A binder for this site has to cover a hydrophobic patch bordered by arginines, while satisfying the polar groups it buries along the way. The target is a methylated-DNA-[protein]-cysteine S-methyltransferase DNA binding domain-containing protein from Micrococcaceae, and the design is a helical minibinder of 75 residues. Every structure and every shift in binding described here comes from computation, not experiment.

Target sequence: MSNVPGGRARPESAARGGALLSGEGRRDPEVVDEAVFRVLEACPAGRVVAYGTVAAWLGLSNARRAAAAMRRAPEGIPWWRHVRTDGGLIPELLGRARRHWEDEGTPYGERGVREAAFWHPDSLEWSTLRDRIAQLEAIDAGEMGADETDAGETASNVTAASEATEEPRC

Starting design: NAELARKPLKMWQLLILNAMLDEALQLRRATGRDVTDAQVRQIARDFKREVGYSDEEEEVFVERLKVEIREYVAQ

Each round makes replacements in the parent, the best design so far, and only a predicted improvement is carried forward.

The first round changes binder lysine 7 to alanine, in a loop that makes no lasting contact with the target. Versus the parent, the variant is predicted to be an equally good binder. Alanine also stays clear of the target, which likely explains the indifference.

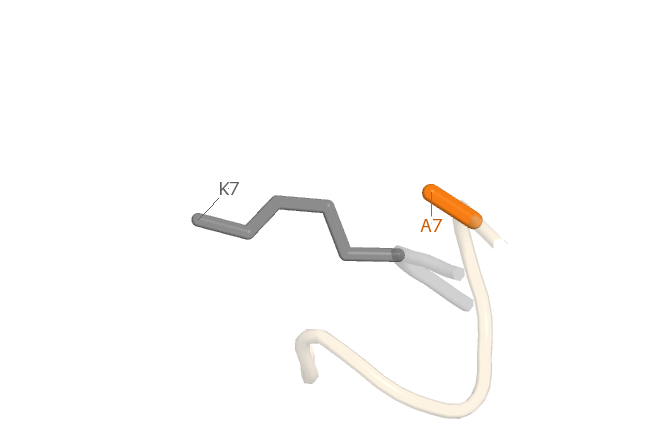
Lysine 7 to alanine, with the old side chain gray and the new one orange; target residues, blue in these close-ups, are too distant to appear here. Each close-up shows one of several predicted models, with close polar atoms joined by dashes; only those that persist from model to model count as bonds in the text.

Round 2 changes leucine 15 to histidine in helix 2, where the leucine rests against the target's Met70, Trp79 and Leu93. The variant is predicted to bind tighter than the parent, and the replacement is carried forward. Histidine keeps all three neighbors and also reaches target Tyr51, with a hydrogen bond. A flat, partly polar ring plausibly suits a pocket that mixes hydrophobic surface with a hydroxyl group.

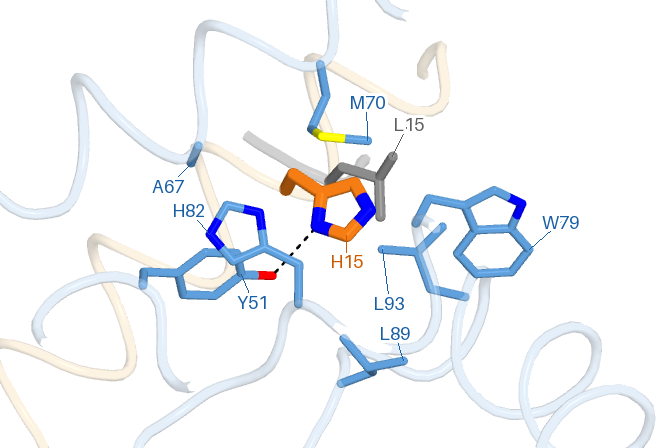
Leucine 15 to histidine, among target residues including Tyr51, Met70, Trp79 and Leu93.

Round 3 combines leucine 14 to valine with histidine 15 to methionine. The leucine lies against target Ile90, Glu92 and Leu93, beside the histidine's pocket. Next to the parent, the variant is predicted to bind worse. Valine keeps the same partners, but methionine retains only Met70 and Trp79. Losing the ring may be the cost, though the two replacements cannot be separated.

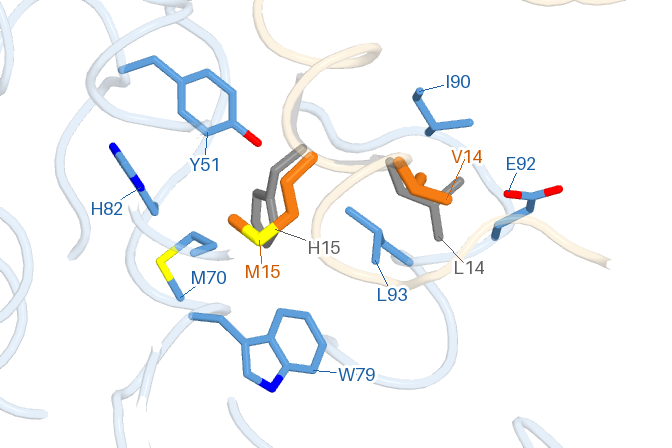
Leucine 14 to valine and histidine 15 to methionine, near target Tyr51, Met70, Trp79, Ile90 and Leu93.

Round 4 changes leucine 14 to tyrosine, on that same target patch, and glutamate 50 to leucine, at a helix 3 position without a stable contact. Versus the parent, this variant is expected to be the stronger binder, and it becomes the new parent. The binder shifts its pose, with Tyr14 on target Ile90, Glu92 and Leu93, and Leu50 against target Arg64 and Arg65. The ring may cover its patch more fully, while leucine can lie along the hydrocarbon stems of the arginines.

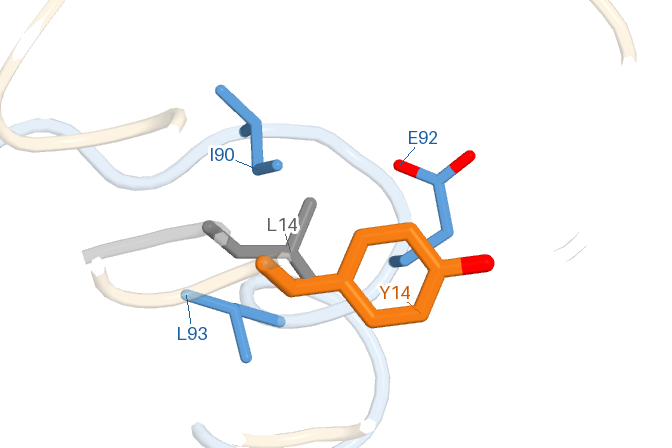
Leucine 14 to tyrosine, with target Ile90, Glu92 and Leu93.

Round 5 returns tyrosine 14 to leucine, taking the ring off that patch while keeping binder Leu50. Computed binding is looser than the parent's. Leucine touches the same three residues, but the pose moves and Leu50 leaves target Arg64. Tyrosine therefore appears to help in its own right, perhaps by setting how the binder sits.

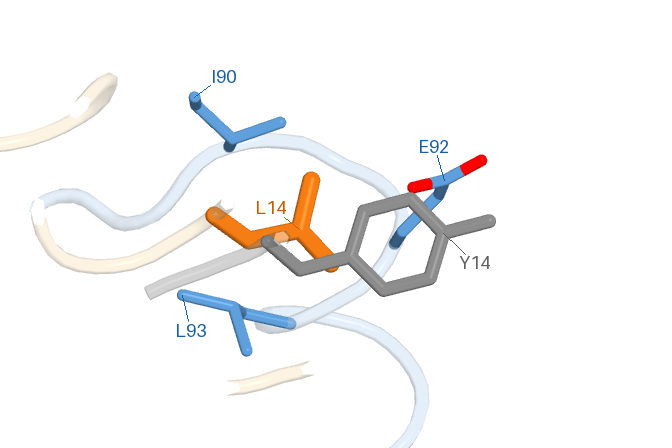
Tyrosine 14 to leucine, beside target Ile90, Glu92 and Leu93.

Round 6 returns histidine 15 to leucine. In the current parent, the histidine touches target Met70, Trp79 and Leu93 but no longer bonds to Tyr51. Next to the parent, the variant is predicted to bind far worse. Leucine has the same three neighbors, so local contacts do not explain the drop. The ring's shape or polarity may matter more than the earlier hydrogen bond.

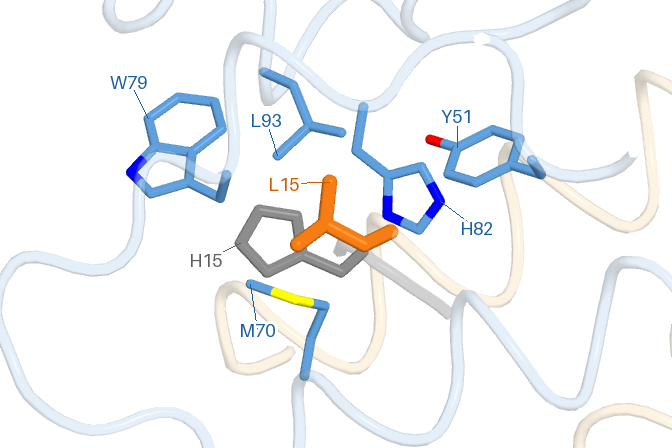
Histidine 15 to leucine, with target Tyr51, Met70, Trp79, His82 and Leu93.

Round 7 pairs serine 54 to threonine, in a loop off the interface, with glutamate 68 to histidine in helix 4. The glutamate touches target Ile90 and sits near the like-charged Glu92. Versus the parent, the variant is modelled as a much weaker binder. Histidine meets target Ile90 and Pro91, threonine finds no partner, and the pose shifts, drawing binder Asp46 and Leu50 out of their packing with target Arg64. Any relief of charge repulsion seems to be outweighed, although neither replacement is tested alone.

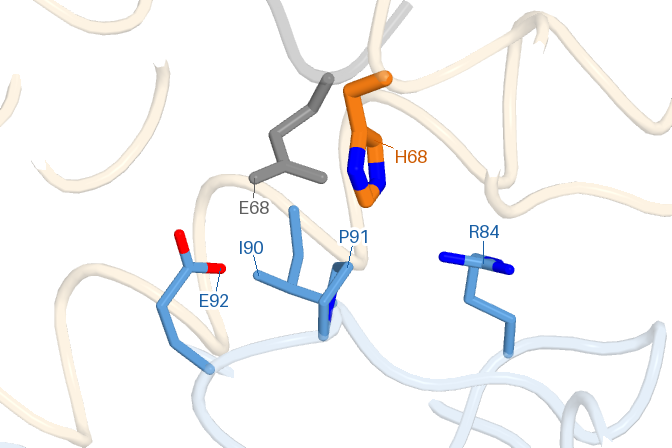
Glutamate 68 to histidine, with target Arg84, Ile90, Pro91 and Glu92.

Round 8 changes glutamate 23 to alanine in helix 2 and the binder's own arginine 64 to glycine in helix 4. The old residues form salt bridges with target Arg64 and Glu92, respectively. In predicted binding, the variant is about level with the parent, which stays in place. Both bridges disappear, suggesting that they add little net benefit, as is common for charge pairs that compete with water.

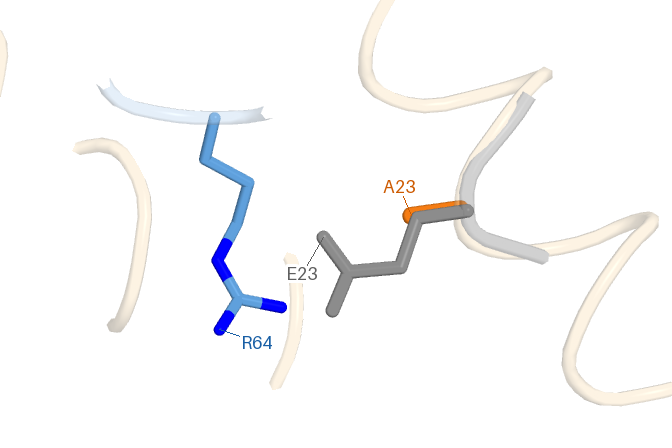
Glutamate 23 to alanine, with target Arg64.

Round 9 combines histidine 15 to leucine, in the pocket formed by target Met70, Trp79 and Leu93, with serine 54 to threonine in the noncontacting loop. Next to the parent, the variant is expected to bind far worse. Leucine keeps those neighbors and threonine gains none. Round 6 suggests that losing the histidine is enough to account for this.

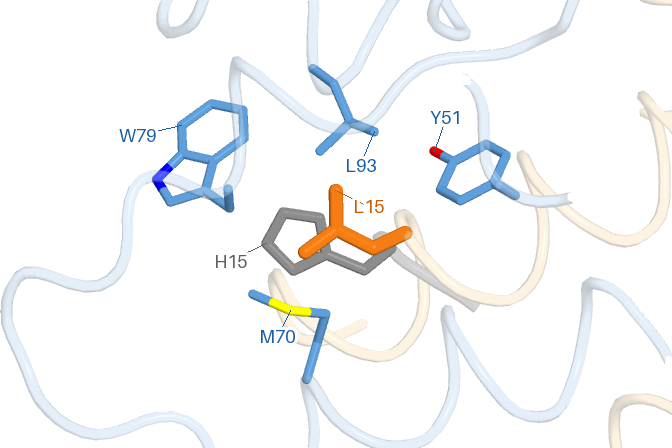
Histidine 15 to leucine, beside target Tyr51, Met70, Trp79 and Leu93.

Round 10 returns leucine 50 to glutamate, where the leucine lies along target Arg64 and Arg65. Versus the parent, this is predicted to be the weaker binder. Despite its complementary charge, glutamate pairs with neither arginine and only grazes target Ala68. Leu50 thus also appears to contribute, likely through nonpolar packing.

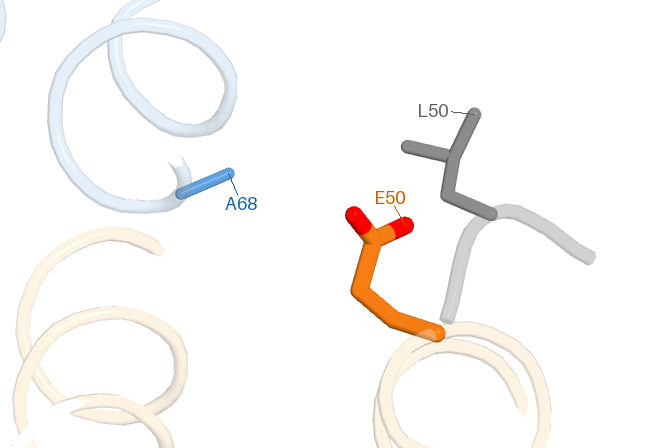
Leucine 50 to glutamate near target Ala68, with the old binder overlaid on the new pose.

Round 11 changes glutamate 23 to aspartate and tyrosine 72 to arginine. The glutamate pairs with target Arg64, while the tyrosine, in helix 4, brushes target Arg84, Asp86 and Arg111. The computed result is looser binding than the parent's. The shorter aspartate loses the bridge. The new arginine pairs with Asp86 and bonds to the Arg111 backbone, but also approaches the positive Arg84. That repulsion, or lost packing around target Arg64, may outweigh the gains.

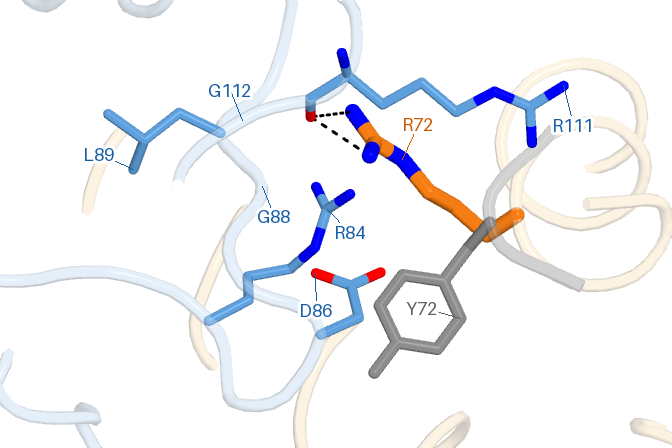
Tyrosine 72 to arginine near target Arg84, Asp86 and Arg111, with the old binder overlaid on the new pose.

Round 12 changes aspartate 46 to tyrosine in helix 3, where the aspartate lies against target Arg64 and forms a salt bridge with it. Next to the parent, the variant is modelled to bind worse. Tyrosine still touches the arginine but cannot balance its charge, and the bridge from binder Glu23 also goes. Read with round 8, this hints that target Arg64 benefits from keeping at least one acidic partner.

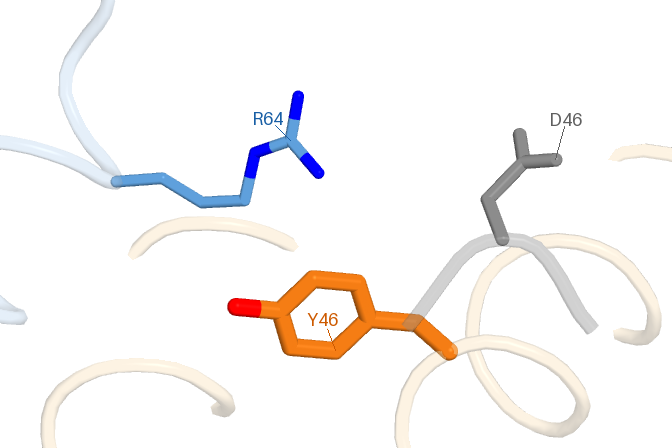
Aspartate 46 to tyrosine beside target Arg64, with the old binder overlaid on the new pose.

Round 13 combines alanine 19 to leucine with tyrosine 72 to phenylalanine. The alanine, in helix 2, sits against target Tyr51, and the tyrosine makes only glancing contacts. Versus the parent, the variant is expected to be much the weaker binder. Leucine spreads across target Tyr51, Ala63, Arg64 and Ala67, phenylalanine skims Arg84, and binder Leu50 loses both its arginines. Extra bulk at position 19 may crowd the interface, though its effect is not isolated.

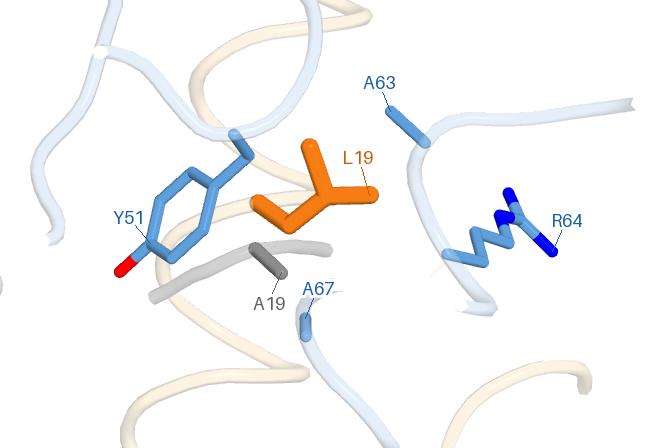
Alanine 19 to leucine, with target Tyr51, Ala63, Arg64 and Ala67.

Round 14 changes tyrosine 14 to valine, over target Ile90, Glu92 and Leu93, and arginine 29 to methionine, at a helix 2 position off the interface. Predicted binding is far looser than the parent's. Valine does not reach Glu92, methionine remains unengaged, and binder Leu50 again leaves both arginines. A role for the smaller side chain at position 14 would fit round 5, but the methionine cannot be excluded.

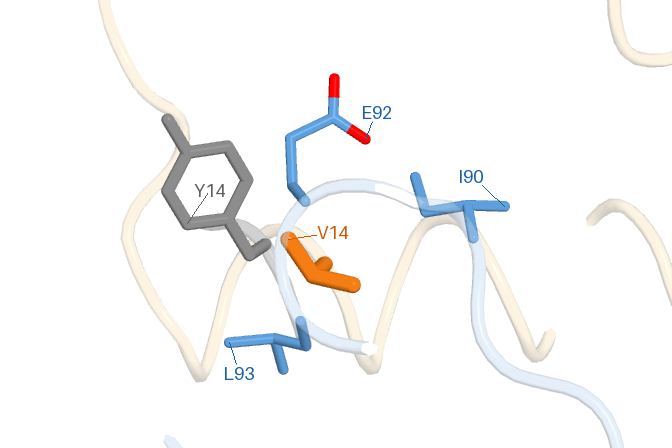
Tyrosine 14 to valine, with target Ile90, Glu92 and Leu93.

Round 15 changes asparagine 18 to phenylalanine in helix 2. The asparagine hydrogen-bonds to target Tyr51 and Arg84 and to the backbone of Gly88 and Ile90. Next to the parent, the variant is predicted to bind far worse. Phenylalanine presses against target Tyr51, Arg84, Leu89, Ile90 and Leu93 but makes none of those bonds, likely leaving polar groups covered and unsatisfied.

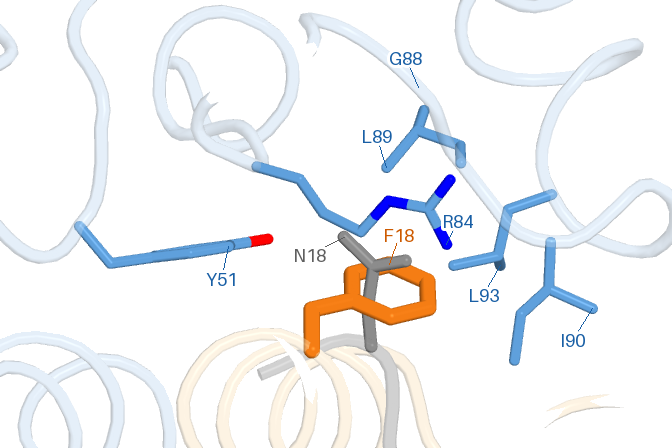
Asparagine 18 to phenylalanine, with target Tyr51, Arg84, Gly88, Leu89, Ile90 and Leu93.

The best design overall is the round 4 variant, which carries leucine 14 to tyrosine, leucine 15 to histidine and glutamate 50 to leucine. It is predicted to bind far better than the starting design, and its interface is modelled with confidence.

Final design: NAELARKPLKMWQYHILNAMLDEALQLRRATGRDVTDAQVRQIARDFKRLVGYSDEEEEVFVERLKVEIREYVAQ

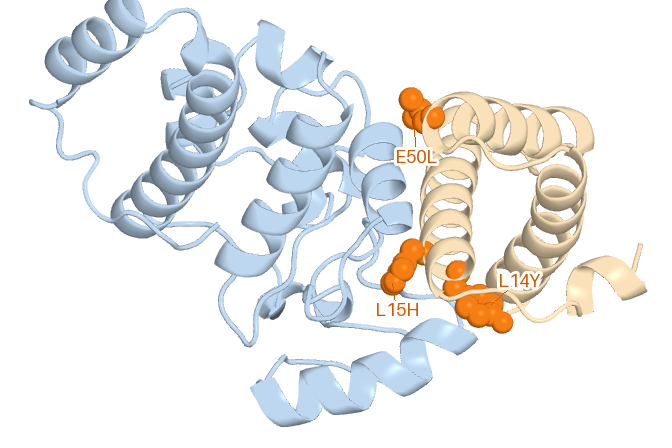
The final complex, with the target pale blue, the binder pale orange and the side chains that differ from the start as orange spheres.

The predictions favor an interface carried by binder helix 2. They point to tyrosine at position 14 over target Ile90, Glu92 and Leu93, histidine at 15 against Met70 and Trp79, and asparagine at 18 to bond with Tyr51 and the loop bearing Arg84. Position 19 is probably best kept small. On helix 3, they favor an acid at 46 to pair with target Arg64 and a nonpolar leucine at 50 along Arg64 and Arg65. The salt bridges from binder positions 23 and 64 appear dispensable. The predictions argue against smaller aliphatic residues at 14, against trading the polar side chains at 15 and 18 for hydrophobic ones, and against assuming that every position facing an arginine needs a negative charge.